# Designing a minibinder against a DUF4298 protein

The target is the DUF4298 domain-containing protein from Peptostreptococcus russellii.

Target sequence: MKIRNEKYEEQLARVIHMEEICDRVIEALLSKEDVYKNLKILKSQIQELKAYYEGPDWLEDFDADRRELFPKDLKRGILAEDTLYNLLYDVDKVLRIKGK

Starting binder sequence: SNNDENKARAPAFVDIIEDGRPRRRVLIVDFEREDGRFRIVTAILILGDGREVEVPVRVTEKDVFIFWDGEEYAVNRENARRILRILQ

The predicted pose of the binder on its target:
Amino acid sequence: MKIRNEKYEEQLARVIHMEEICDRVIEALLSKEDVYKNLKILKSQIQELKAYYEGPDWLEDFDADRRELFPKDLKRGILAEDTLYNLLYDVDKVLRIKGK
Amino acid sequence: SNNDENKARAPAFVDIIEDGRPRRRVLIVDFEREDGRFRIVTAILILGDGREVEVPVRVTEKDVFIFWDGEEYAVNRENARRILRILQ
């Protein structure tokens, strides 16, 4: 049984939160409407996701997941190695081209 | 037991060329204290196909490098700074 403490609760809450942001960004990228407009609405959430991935927190959560410390049924696709890298690349591609 | 005080771990980003493309991968560095100082005991590179590969590490004053597939790659600068602090 995994040990529950303040760090675990922080990591779990963070993963859940970032998964929700990730879902919104994916939905915007797959929208048949104005993708650029939809991504701009999510600007602050995209910045939060970037800070998560580029800072120490994603690496800590990745390592925790590798050590099987999270519940087996947790939605955690963002902890796959390429998920956020590819997502943020696609977001930047849209915002750079349109934001000229 | 002194296991927690004698062990350390640092996950890190490294940008490599994998199958001809630049890829950001995770390196897991494990340390053990020997003679009062931490030393790197393993460094595991996690590849896109799921393989986990132990890689040689070279440490300088300011940088950490790994050797994989015949090439040398620098660990992300911020992550390397943490590794270097552990080794002090």

Nothing here is measured: every structure and every effect on binding is a computed prediction.

## Leu47 to Ser

Does the binder hold the target more tightly when its Leu47 becomes Ser? Seemingly not; the predicted grip stays similar. On the binder's third strand, leucine only grazes the target's Glu81, and the small, polar serine does the same. The binder's Val26 gains side-on contact and a backbone hydrogen bond with Glu81, to no evident benefit. The starting sequence remains the working design.

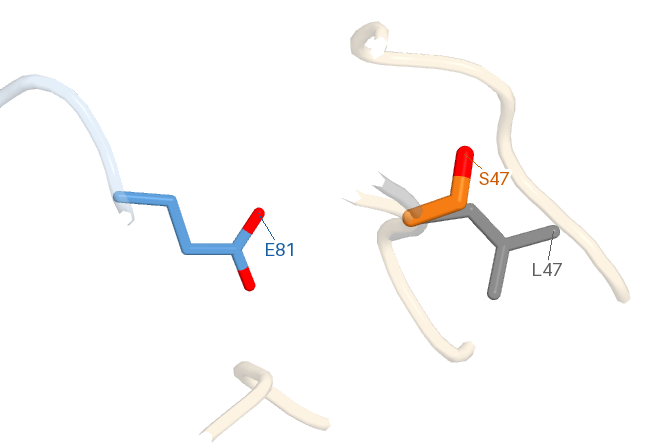
Leu47 to Ser beside the target's Glu81, with the old side chain in gray, the new one in orange and target residues in blue. Only one of the repeated predictions is pictured each time, with dashes for its possible hydrogen bonds; the text goes by what most predictions agree on, which may be fewer bonds.

## Arg9 to His

Does replacing Arg9 with His raise binding, lower it or leave it unchanged? It raises it, in the prediction. Arginine on the first strand forms a salt bridge with the target's Asp63, but also brings positive charge close to the target's Arg66 and Arg67. Histidine, shorter and mostly neutral, still rests against Asp63 and hydrogen-bonds to it, which may ease repulsion.

Other changes could contribute too. The binder's Arg24 now lies against the target's Tyr53 and hydrogen-bonds to its backbone, while the binder's Phe13 leaves that tyrosine. Val26 also gains a backbone hydrogen bond to the target's Glu81. His9 enters the working design.

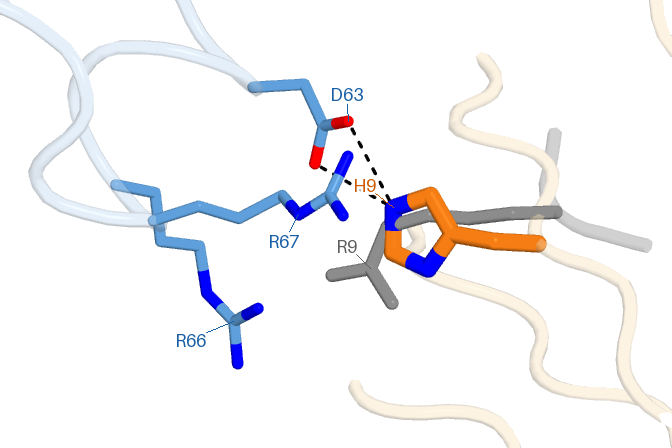
Arg9 to His, with the target's Asp63, Arg66 and Arg67.

## Ile46 to Val

Does Ile46 to Val reduce the binder's affinity? No, predicted affinity rises sharply. Isoleucine on the third strand sits against the target's Phe62 and Arg66. Valine keeps Phe62 and meets Glu81 in place of Arg66. Both side chains are branched and hydrophobic, so being one carbon smaller probably lets valine fit better beside the aromatic ring. Val46 is carried forward.

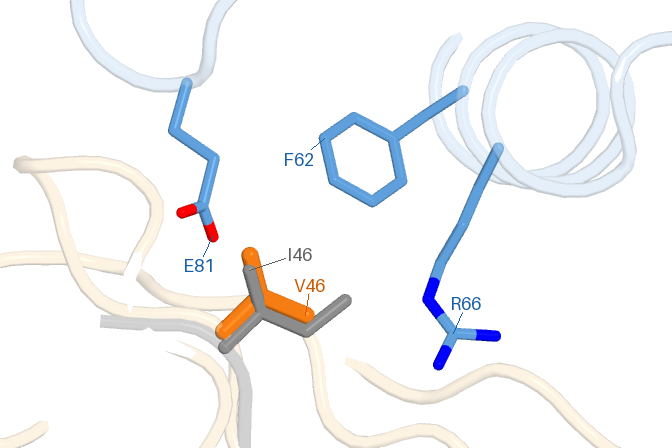
Ile46 to Val, with the target's Phe62, Arg66 and Glu81.

## Pro11 to Ser

Is the binder improved by Pro11 to Ser? It appears not; predicted binding worsens greatly. Proline on the first strand nestles against the target's Leu59 and Asp63. The serine design cannot be placed reliably on the target, so its contacts are unknown. Proline offers a nonpolar ring and restrains the backbone, and losing either property could matter. Pro11 stays.

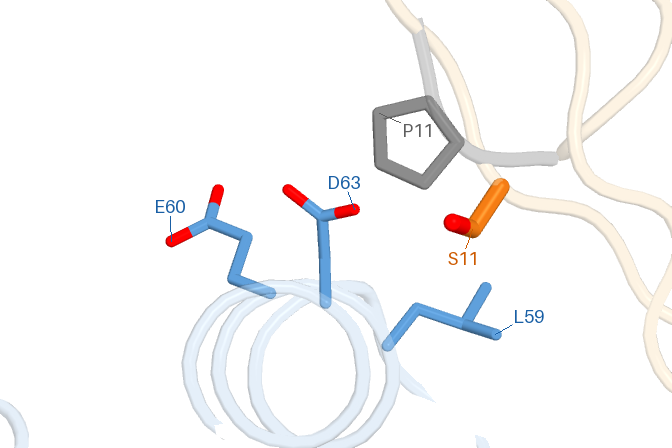
Pro11 to Ser, with the target's Leu59, Glu60 and Asp63.

## Arg23 to Ile

Does Arg23 to Ile give better affinity than the working design has? No, much poorer predicted affinity. Arginine on the second strand only brushes the target's Asp82 and Tyr85, yet with isoleucine no dependable bound arrangement emerges. Such light contacts do not explain the loss, although a positive charge near the acidic Asp82 might help from a distance. Arg23 is retained.

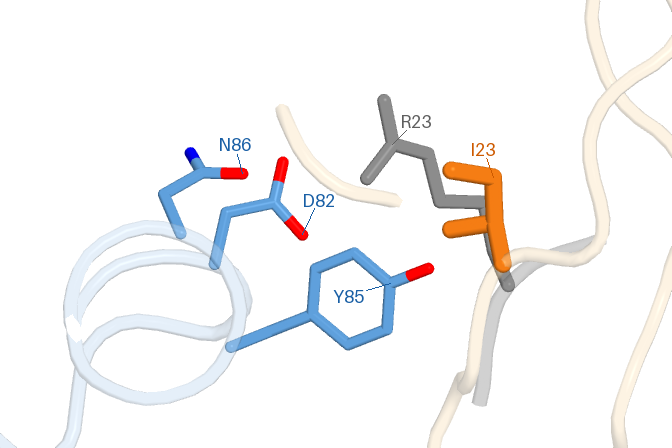
Arg23 to Ile, with the target's Asp82, Tyr85 and Asn86.

## Val26 to Phe

Does the Val26 to Phe design grip the target more firmly? Seemingly not; its modelled grip loosens drastically. Valine on the second strand fits against the target's Trp58, Leu59 and Phe62, while its backbone hydrogen-bonds to Glu81. With phenylalanine, the binder's position becomes uncertain. An aromatic ring suits this hydrophobic patch chemically, but is probably too bulky for the space. The working design keeps Val26.

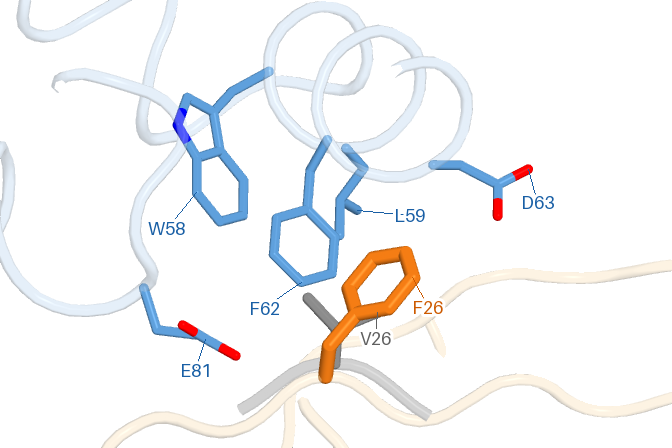
Val26 to Phe, with the target's Trp58, Leu59, Phe62, Asp63 and Glu81.

## Arg23 to Glu

Which way, if any, does Arg23 to Glu move binding? Steeply down, according to the prediction. Arginine's light touch on the target's Asp82 and Tyr85 gives way to a complex too uncertain to interpret. Glutamate could repel Asp82, but uncharged isoleucine also fares badly, so the loss of arginine itself is the likelier common cause. The replacement is dropped.

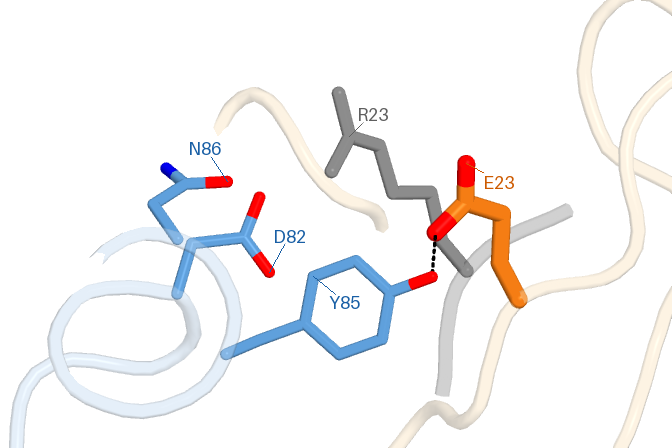
Arg23 to Glu, with the target's Asp82, Tyr85 and Asn86.

## Ala12 to Leu

Does Ala12 to Leu weaken affinity for the target? Yes, computed affinity falls a long way. Alanine on the first strand makes only glancing contact with the target's Leu59, and leucine gets no more out of it. The contacts leave the result unexplained. Perhaps a larger side chain disturbs the strand between the binder's Pro11 and Phe13, which both lean on Leu59. Ala12 remains.

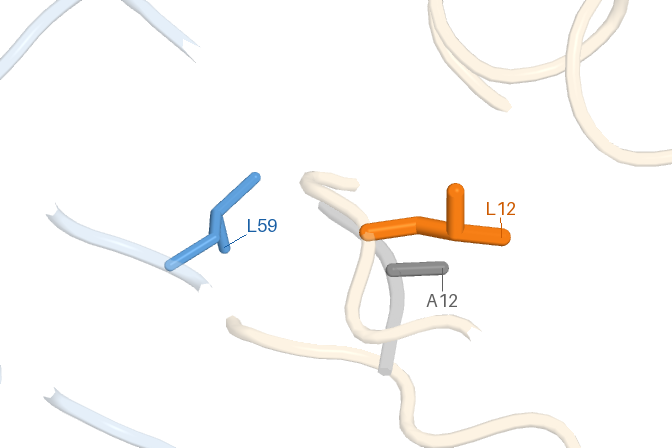
Ala12 to Leu, beside the target's Leu59.

## Val46 to Tyr

Does Val46 to Tyr make a better binder? Apparently not; binding is predicted to be far weaker. Tyrosine keeps valine's contacts with the target's Phe62 and Glu81 and also reaches Arg66, and the binder's Asp30 gains a salt bridge with the target's Arg67. However, the backbone hydrogen bond from the binder's Val26 to Glu81 disappears. The large ring may shift the binder out of its close fit, so that added contacts do not pay. Val46 is kept.

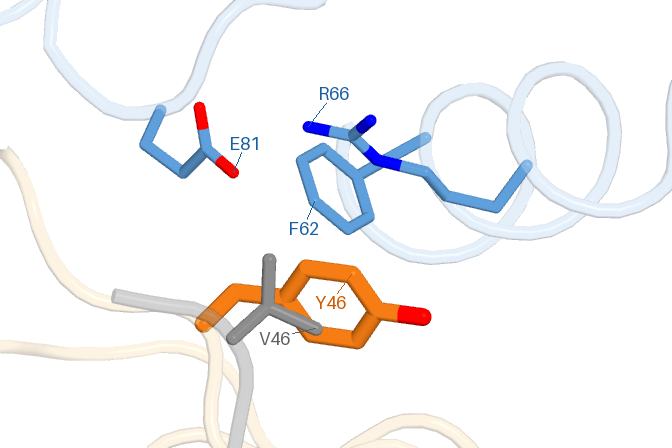
Val46 to Tyr, with the target's Phe62, Arg66 and Glu81.

## Ala12 to Glu

Does Ala12 to Glu surpass the working design in affinity? No, its expected affinity is far lower. Glutamate, like alanine, just skims the target's Leu59. The binder's Val26 gains contact with the target's Glu81, while His9 stops resting against the target's Asp63. These shifts do not clearly account for the drop. Since both a hydrophobic and an acidic replacement lose ground, size may matter more here than polarity. Alanine stays in place.

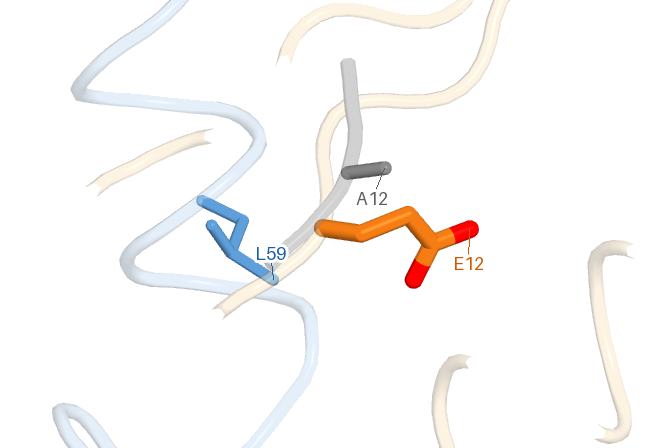
Ala12 to Glu, beside the target's Leu59.

## Pro11 to Lys

Does the binder cling more tightly with Pro11 replaced by Lys? Seemingly not; the predicted hold is much looser. Proline's fit against the target's Leu59 and Asp63 is lost to a design with no trustworthy placement. Lysine might in principle pair with Asp63, but it fares badly just as serine does, suggesting that the compact, rigid ring is what counts. The working design is unchanged.

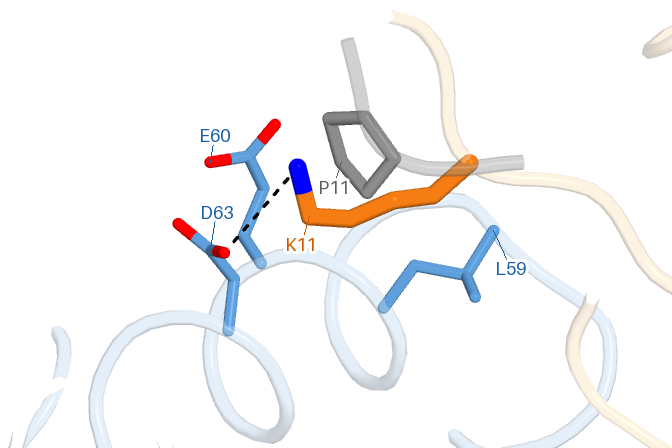
Pro11 to Lys, with the target's Leu59, Glu60 and Asp63.

## Arg23 to Met

Is binding increased, decreased or unchanged by Arg23 to Met? Greatly decreased, as modelled. Where arginine grazes the target's Asp82 and Tyr85, methionine makes no consistent contact. The binder's Arg24 loses both its packing and its hydrogen bond with the target's Tyr53, and His9 no longer lies against the target's Asp63, though Val26 gains contact with the target's Glu81. A long, flexible side chain without arginine's charged tip seems insufficient to keep the binder seated. Arg23 stays.

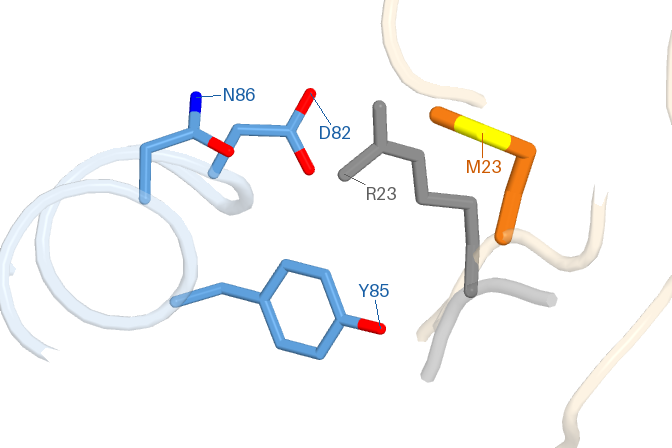
Arg23 to Met, with the target's Asp82, Tyr85 and Asn86.

## Phe13 to His

Does Phe13 to His cost the binder affinity? No, predicted affinity increases. Phenylalanine on the first strand lies against the target's Trp58 and Leu59. Histidine keeps both and adds Tyr53, so a smaller, more polar ring may suit this aromatic surface better.

The binder's Arg24 also gains contact with the target's Tyr85 while giving up its hydrogen bond to the Tyr53 backbone, and Val26 settles against the target's Glu81. The benefit may be spread over these adjustments. His13 joins the working design.

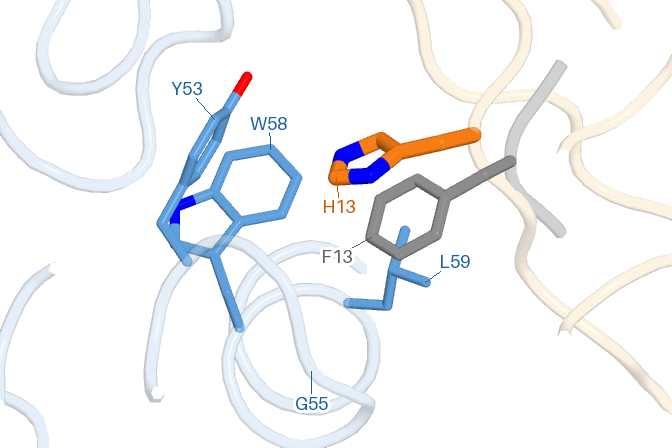
Phe13 to His, with the target's Tyr53, Gly55, Trp58 and Leu59.

## Arg23 to Trp

Is Arg23 to Trp an improvement? It appears not; computed binding deteriorates severely. In the working design, arginine now lightly touches the target's Asp82 and Asn86. The tryptophan design has no reliable bound position. Branched, acidic, flexible and aromatic replacements all lose heavily here, and all remove the positive charge. That makes charge a plausible explanation, though the contacts do not establish it. Arg23 is kept.

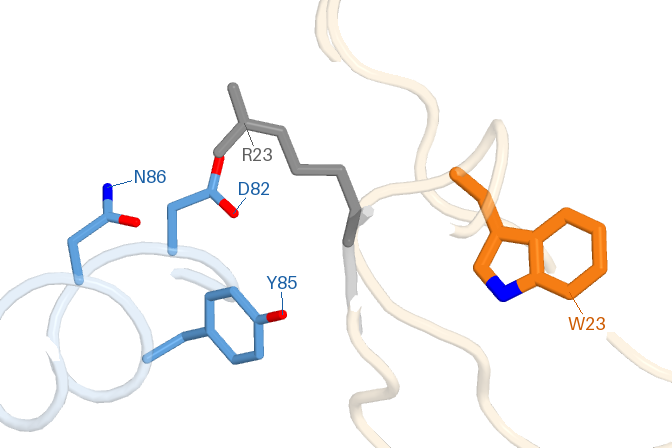
Arg23 to Trp, laid onto the earlier design's pose, with the target's Asp82, Tyr85 and Asn86.

## Leu47 to Met

Does Leu47 to Met bring higher affinity than the working design has? No, predicted affinity is about equal. Methionine skims the target's Glu81 just as leucine does. Together with the serine result, this suggests that position 47 contributes little to the interface and tolerates different chemistries. Leu47 remains.

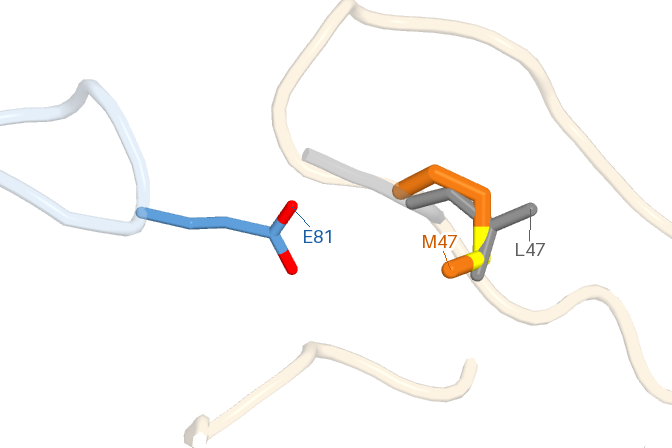
Leu47 to Met, beside the target's Glu81.

## Val46 to Ala

Does the Val46 to Ala design hold on more tightly? Seemingly not; its predicted grip slackens greatly. Alanine still meets the target's Phe62 but loses Glu81. The binder's Val26 loses both its packing and its backbone hydrogen bond with Glu81, and Pro11 leaves the target's Asp63. A new hydrogen bond from the binder's His13 to the backbone of the target's Tyr53 does not compensate. Alanine probably underfills a space that isoleucine and tyrosine overfill. Val46 stays.

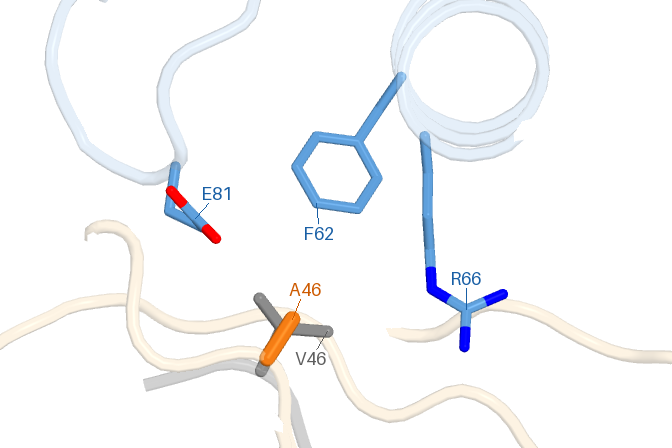
Val46 to Ala, with the target's Phe62, Arg66 and Glu81.

## His9 to Arg

Does returning His9 to Arg raise binding, lower it or leave it alone? It leaves predicted binding about the same. Histidine's hydrogen bond and packing with the target's Asp63 give way to a salt bridge, with positive charge again near the target's Arg66 and Arg67. The binder's Ile28 also gains contact with Asp63. Histidine's earlier advantage thus seems to depend on the rest of the design, which now carries Val46 and His13. His9 is retained.

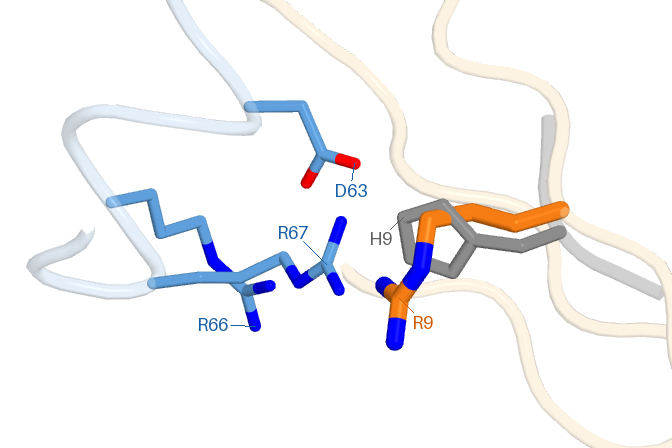
His9 to Arg, with the target's Asp63, Arg66 and Arg67.

## What this target wants from a binder

The best design combines Arg9 to His, Ile46 to Val and Phe13 to His. It is predicted to bind far better than the starting design, with a confidently modelled interface.

Final binder sequence: SNNDENKAHAPAHVDIIEDGRPRRRVLIVDFEREDGRFRIVTAILVLGDGREVEVPVRVTEKDVFIFWDGEEYAVNRENARRILRILQ

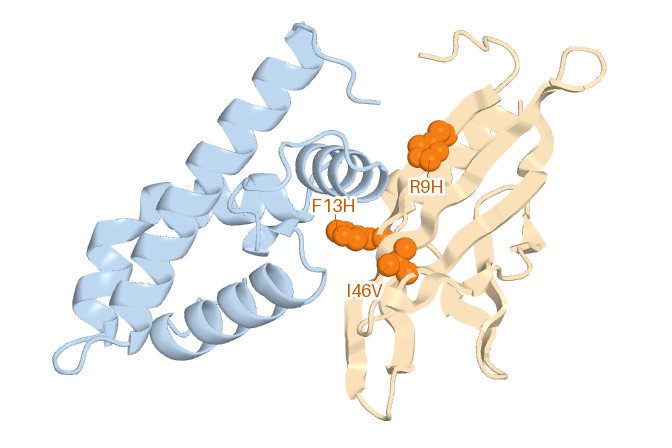
The whole final complex, with the target in pale blue, the binder in pale orange and side chains that differ from the start as orange spheres.

The predictions favor compact side chains against the target's helical patch of Trp58, Leu59 and Phe62. On the binder, that means proline at 11, a modest ring such as histidine at 13, and valine at 26 and 46. Both valines also meet the target's loop residue Glu81, with Val26 adding a backbone hydrogen bond.

Around this core, the predictions favor a partner for the target's Asp63 at binder position 9, where histidine and arginine end up comparable. The binder's Arg24 lies against the target's Tyr53 and Tyr85, and its Arg25 pairs with the target's Asp82. Its Ile28 and Glu52 meet the target's Arg66 through packing and a salt bridge, respectively. These supporting positions are never varied, so their preferences remain untested.

The predictions argue against aromatic bulk at binder positions 26 and 46, shrinking Val46 to alanine, and replacing Pro11. They also favor keeping Ala12 small and Arg23 intact. Those residues touch the target as lightly as the tolerant Leu47 does, so sparse contact alone does not make a position safe to change.